Recognition of the ribonuclease P protein component by a minibinder

A lone phenylalanine, the only aromatic residue in a site rich in arginine and lysine, marked the binding surface of the ribonuclease P protein component from Pseudomonadota. Its partner was a minibinder of 68 residues and three helices. All structures and effects on binding described here came from computation, not experiment.

Target sequence: MPETRKMLNRSEFVAAARHGRKLVSSSLVVQIHNRGDDAHPRIGITATRKIGNAVTRNRAKRRLRALARDVLARHARPGHDYVLIARHNTPTKAWPVMQAECDRLMADHSRHQP

Starting binder sequence: FDPDISEKDQDEIDKELDKFLKELKKKGENISKDEAFERWFKFINKYMKGKYSKEDYMLVFYISLILN

Backbone model:
């Protein structure tokens, strides 16, 4: 079972959205919230109605889940919550570009962590 | 995560949120986003007759701020 990370529940998702650090790229936004503990990292994914219909939103969510699995896992740290938020081009952005943008955002954040 | 709000009601709630945020900017009030949420929540919860949870409104509000 791929249980290296826990999924956020609703209240944890809201807390990360309220208090997290916003990291923006053309293909996604990542909000990162340091809980201040040593528990496993947690992940949340959302795509609002503003990016498109249900088909478009589901495609965006699938791409963000793959991104979390393939890129975020290398950077995720104990005690941190990660919210991945779709943008209008998330469903269609070239995959290598999405991977590079996500990796850059996470690398920039990691350099600021003690 | 999606708010547990019907599609029709989501459109109305989004419209009222956009109005609220525009009015807030026009007034130039210096309040925190959490204070802004509590003020909007009191309005929107009454407007929607208590149909949805506070957490659903938080989801709508804070994600909208991140994306705006």
């Amino acid at each position: 079972m791929p249980e290296t990370r826990k999924m956020l529940n609703r209240s944890e998702f809201v807390a990360a959205a309220r208090h997290g650090r916003k990291l923006v790229s053309s293909s996604l936004v990542v909000q990162i919230h340091n809980r201040g503990d040593d528990a496993h990292p947690r992940i949340g994914i959302t795509a609002t109605r503003k990016i498109g219909n249900a088909v478009t939103r589901n495609r965006a969510k699938r791409r963000l889940r793959a991104l979390a699995r393939d890129v975020l896992a290398r950077h995720a740290r104990p005690g941190h919550d990660y919210v991945l938020i779709a943008r209008h081009n998330t469903p269609t952005k070239a995959w290598p570009v999405m991977q590079a943008e996500c990796d850059r955002l996470m690398a920039d954040h990691s350099r600021h962590q003690p | 995560f999606d708010p547990d709000i019907s599609e029709k009601d989501q459109d109305e709630i989004d419209k009222e949120l956009d109005k609220f945020l525009k009015e807030l900017k026009k007034k130039g009030e210096n309040i925190s986003k959490d204070e802004a949420f509590e003020r909007w929540f009191k309005f929107i919860n009454k407007y929607m007759k208590g149909k949805y949870s506070k957490e659903d409104y938080m989801l709508v509000f804070y994600i909208s701020l991140i994306l705006n």

Each candidate was made by mutating the running best, initially the starting binder, and mutations were carried forward only when predicted binding improved.

1. F1Y added a hydroxyl to the binder's N-terminal residue, which lay against target L8, N9, R10 and F13 and hydrogen-bonded through its backbone to I45 and T46. The variant, set against the running best, was predicted to be a weaker binder. Tyrosine gained a hydrogen bond to R10 but lost L8 and N9, suggesting a poor exchange for that packing.

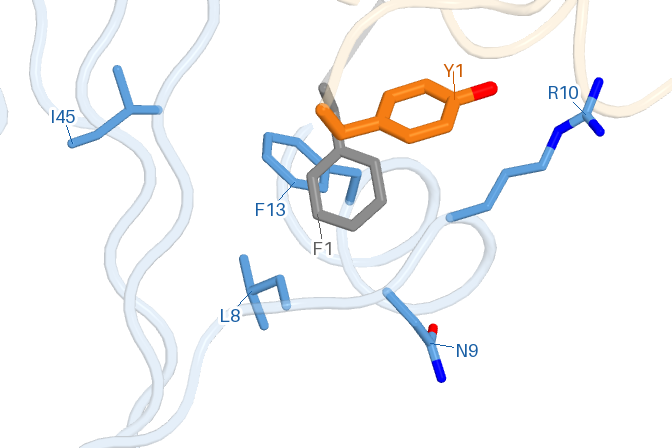
F1Y beside target L8, N9, R10 and F13, with the old side chain gray, the new one orange and target residues blue. Each close-up shows one of several predicted models, with close polar atoms joined by dashes; a bond that most other predictions lack is treated as absent in the text.

2. Y62F and I63L altered helix 3, where Y62 touched target A17 and R18, and I63 touched F13 and I85. Relative to the running best, the pair seemed to disfavor complex formation in the model. F62 kept its partners, L63 traded I85 for T46, and binder K33 lost its hydrogen bond to the R18 backbone. Either mutation could have been responsible.

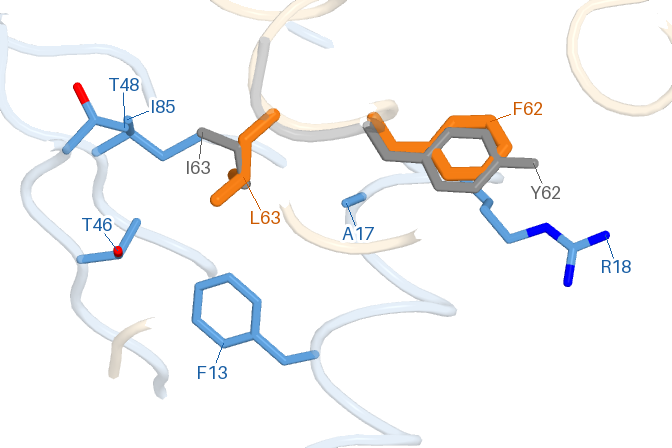
Y62F and I63L with target F13, A17, R18, T46 and I85.

3. E7D shortened a helix 1 side chain that formed a salt bridge with target R49. Our calculations indicated that it was neutral toward complex formation. Aspartate preserved both packing and bridge, so the extra length was apparently unnecessary.

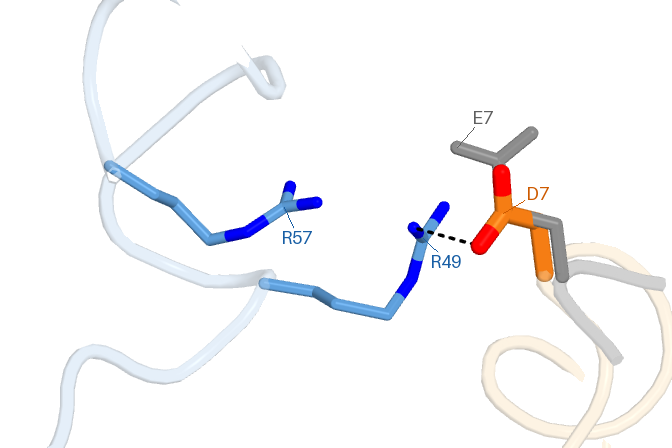
E7D with target R49 and R57.

4. F1W enlarged the terminal ring beside target L8, N9, R10 and F13, while E55D shortened a helix 3 residue touching R10 and S11. This candidate was computed to bind more weakly than the running best. W1 hydrogen-bonded to the L8 backbone but left R10, and D55 left S11. Either loss of packing may have mattered.

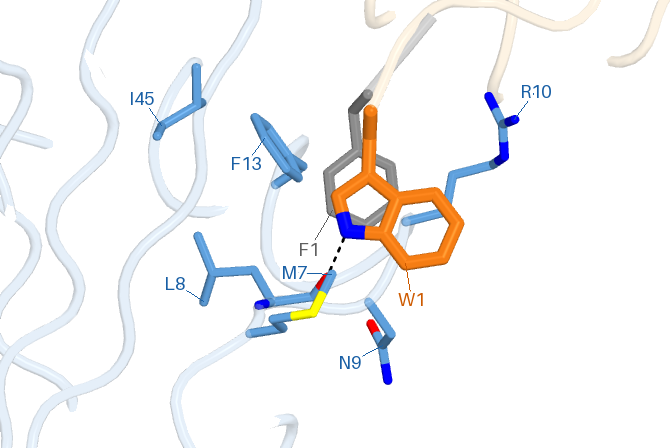
F1W with target L8, N9, R10 and F13.

5. F1M replaced that same ring, which met target L8, N9, R10 and F13, with a flexible thioether chain. Relative to the running best, it was predicted to favor complex formation, and it was carried forward. Methionine kept the backbone hydrogen bonds and all the packing except with L8. It may have fitted more easily, although the contacts alone did not explain the gain.

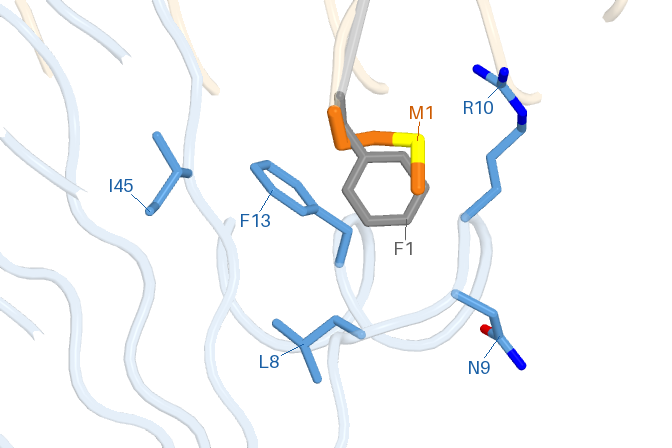
F1M with target L8, N9, R10, F13 and I45.

6. E55Q removed a helix 3 charge next to target R10 and S11. Our calculations indicated little effect on complex formation. Glutamine touched both residues, suggesting that the charge was dispensable.

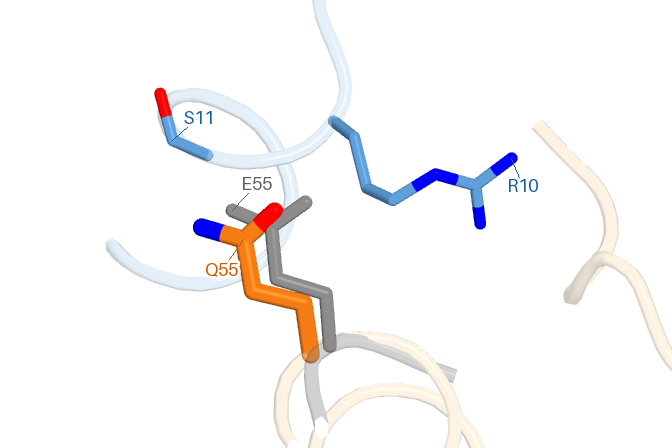
E55Q with target R10 and S11.

7. D2E and D4N changed the N-terminal loop, where D2 formed a salt bridge with target K61 and D4 only grazed R10. The variant was predicted to be a stronger binder and became the running best. E2 bridged both R57 and K61 and made a backbone hydrogen bond to R10, while N4 stayed peripheral. Glutamate's reach was a plausible cause, but neither mutation was tried alone.

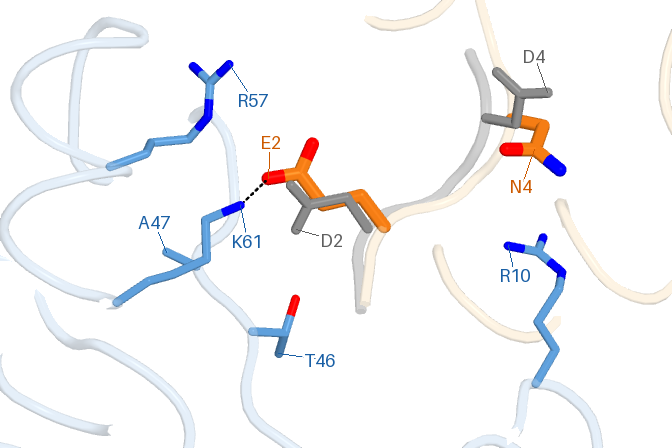
D2E and D4N with target R10, R57 and K61.

8. Q10D introduced an acid where helix 1 rested on target R49. In the model, it seemed to leave complex formation unaffected. D10 gained a salt bridge to R49 as binder E7 and D11 lost theirs, and binder E2 exchanged its R57 bridge for hydrogen bonds to target T46 and A47. Gains and losses probably cancelled.

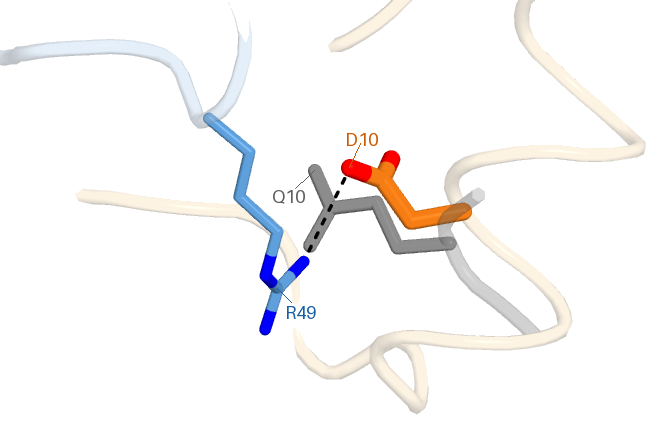
Q10D with target R49.

9. L59Y placed a phenol in helix 3, where leucine contacted target F13 and V14. Our calculations indicated that it strongly disfavored complex formation. Tyrosine lay against R10 and F13 and hydrogen-bonded to target T46, while binder M1 lost its backbone bonds to I45 and T46, and E2 its bridge to R57. The larger residue appeared to dislodge the binder's N terminus.

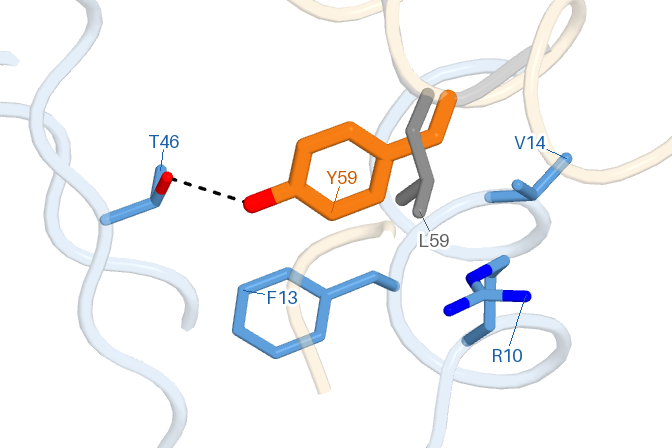
L59Y with target R10, F13, V14 and T46.

10. E7K reversed a helix 1 charge paired with target R49, and D14E lengthened a residue of the same helix that only brushed R49. The variant was modelled as equivalent in binding to the running best. K7 rested on R49 and E14 skimmed target K50. Salt bridges from binder positions 7 and 11 disappeared, perhaps offset by a new hydrogen bond from Q10 to R49.

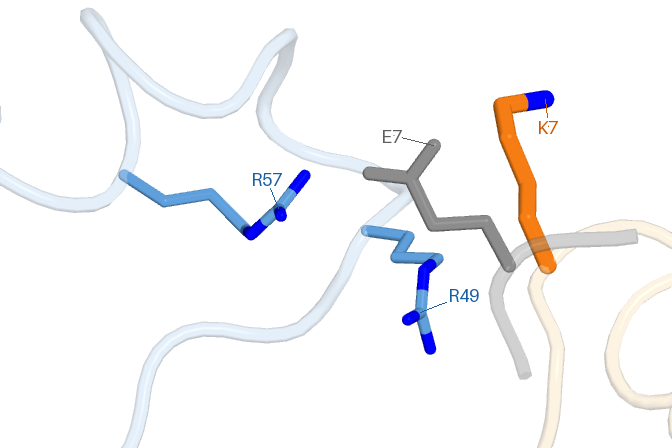
E7K with target R49 and R57.

11. I66W and N68Q altered the C-terminal end. In helix 3, I66 sat among target A17, K22, Q31 and I85, whereas loop residue N68 scarcely reached K22. Relative to the running best, the pair was predicted to disfavor complex formation greatly. W66 kept those partners and hydrogen-bonded to Q31, and Q68 stayed marginal, but binder I63 lost I85. The bulky indole may have disturbed neighboring packing, though its effect was not isolated.

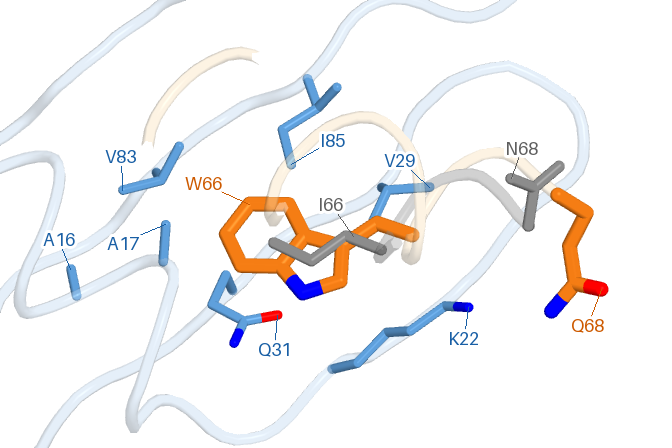
I66W and N68Q with target A17, K22, Q31 and I85.

12. E7Y replaced the helix 1 acid paired with target R49, and E55D shortened a helix 3 residue then bridging to R10 and hydrogen-bonding to the S11 backbone. Our calculations indicated that together they disfavored complex formation. Y7 touched R49 and hydrogen-bonded to target R57, D55 kept only its R10 packing, and binder M58 and I63 lost contacts. E55D had now appeared in both this candidate and candidate 4, which cast suspicion on it without proving a cost.

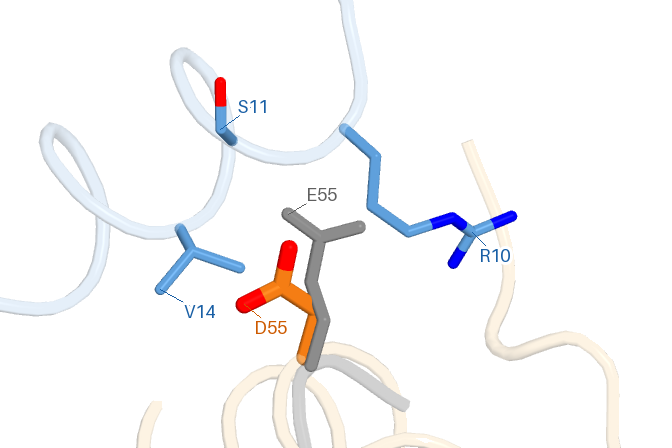
E55D with target R10, S11 and V14.

13. M1F restored the original terminal ring where methionine met target N9, R10 and F13. The variant was predicted to be a weaker binder than the running best. Phenylalanine made the same contacts, but binder E2 lost its backbone bond to R10, and I63 left F13 and T46. The rigid ring seemed harder for its neighbors to accommodate.

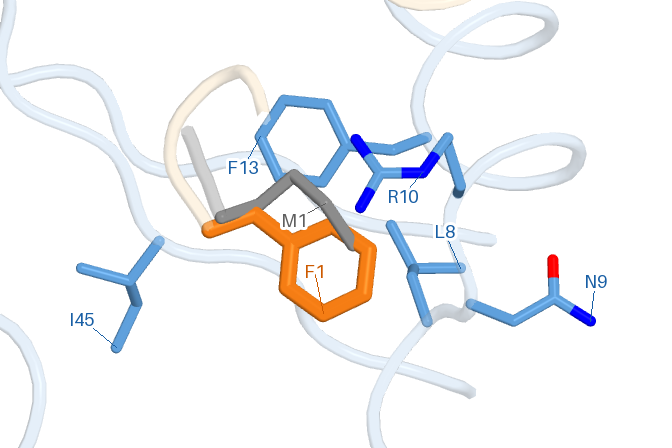
M1F with target N9, R10, F13 and I45.

14. D18Y replaced a helix 1 aspartate that paired with target K50. Relative to the running best, it seemed to leave computed binding unchanged. Tyrosine found no lasting partner on the target, implying that the salt bridge had contributed little.

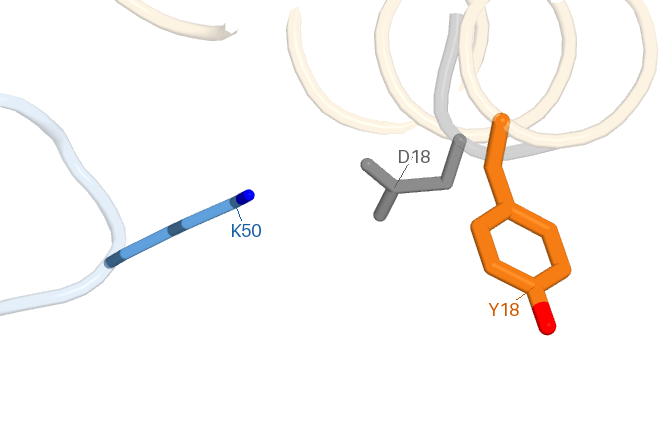
D18Y with target K50.

15. D14N neutralized a helix 1 residue at the fringe of target R49. Our calculations indicated that it favored complex formation, and it was carried forward. N14 settled against target K50, while binder E2, D11 and L59 gained packing with R57, R49 and R10, respectively. Removing a charge from this acid-rich helix may have allowed closer seating.

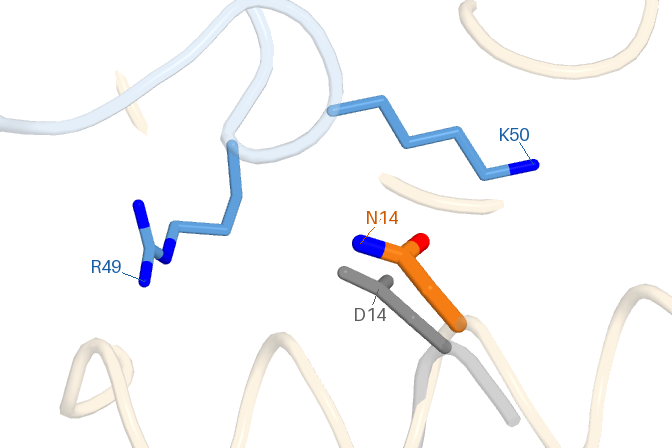
D14N with target R49 and K50.

16. D11A truncated a helix 1 residue that lay against target R49 and formed a salt bridge with it. The variant was expected to bind more weakly than the running best. Alanine hardly reached R49, and, unlike in candidates 8 and 10, no new polar contact replaced the bridge, which probably explained the cost.

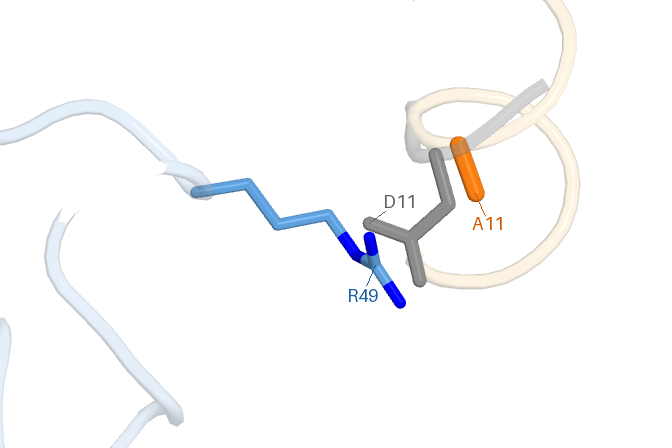
D11A with target R49.

17. E2A removed the loop carboxylate that bridged target R57 and K61. Relative to the running best, it seemed to disfavor the modelled complex. A2 made a backbone hydrogen bond to target R10, and binder S64 bonded to K50, but these apparently could not replace the salt bridges.

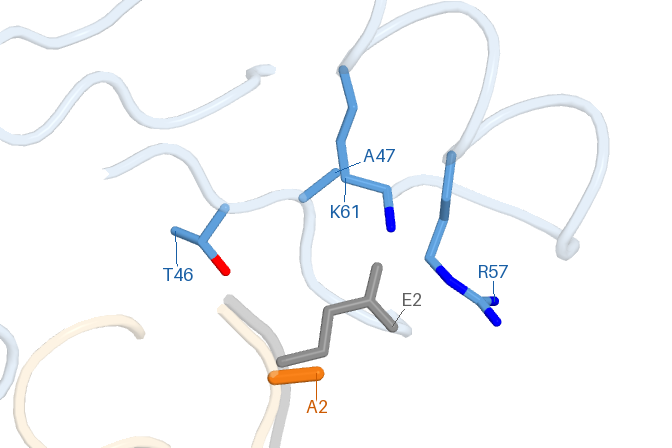
E2A with target R57 and K61.

18. E55R reversed the charge of the helix 3 residue adjoining target R10. Our calculations indicated that it was neutral toward complex formation. Arginine touched R10 and S11 and hydrogen-bonded to S11, again suggesting that reach mattered more than charge here.

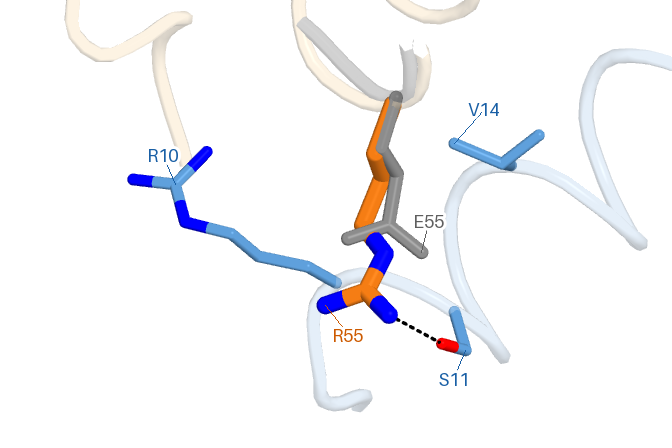
E55R with target R10, S11 and V14.

19. Q10L made a helix 1 contact with target R49 nonpolar. The variant, set against the running best, was predicted to be an equivalent binder. Leucine also leaned on R49, so this contact apparently needed no polar group.

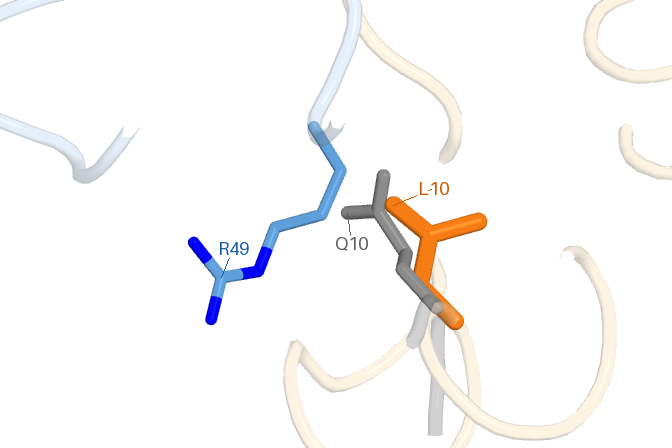
Q10L with target R49.

The best design overall was candidate 15, carrying F1M, D2E, D4N and D14N. Its predicted binding was far better than that of the starting binder, and its interface was modelled with confidence.

Final binder sequence: MEPNISEKDQDEINKELDKFLKELKKKGENISKDEAFERWFKFINKYMKGKYSKEDYMLVFYISLILN

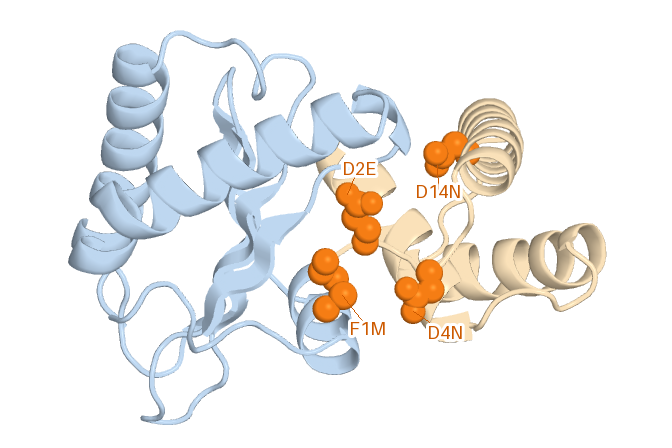
The final complex, with the target pale blue, the binder pale orange and the side chains that differ from the start as orange spheres.

The predictions favored a binder whose N-terminal backbone hydrogen-bonded to target I45 and T46, with methionine rather than an aromatic residue at position 1 beside target F13. They also favored glutamate at position 2, within reach of target R57 and K61. In helix 3, the aliphatic L59, I63 and I66 covered the nonpolar surface formed by target F13, V14, A17 and I85. Large aromatics at binder positions 59 and 66 were best avoided, since they accompanied the greatest predicted losses despite adding hydrogen bonds, although I66W was tried only with N68Q.

Basic as the site was, the predictions rewarded acids only in particular places. In helix 1 they favored aspartate at position 11, paired with target R49, but neutral asparagine at position 14, against K50. Binder positions 7, 10, 18 and 55 tolerated changes of charge, although both candidates with the short aspartate at 55 fared worse.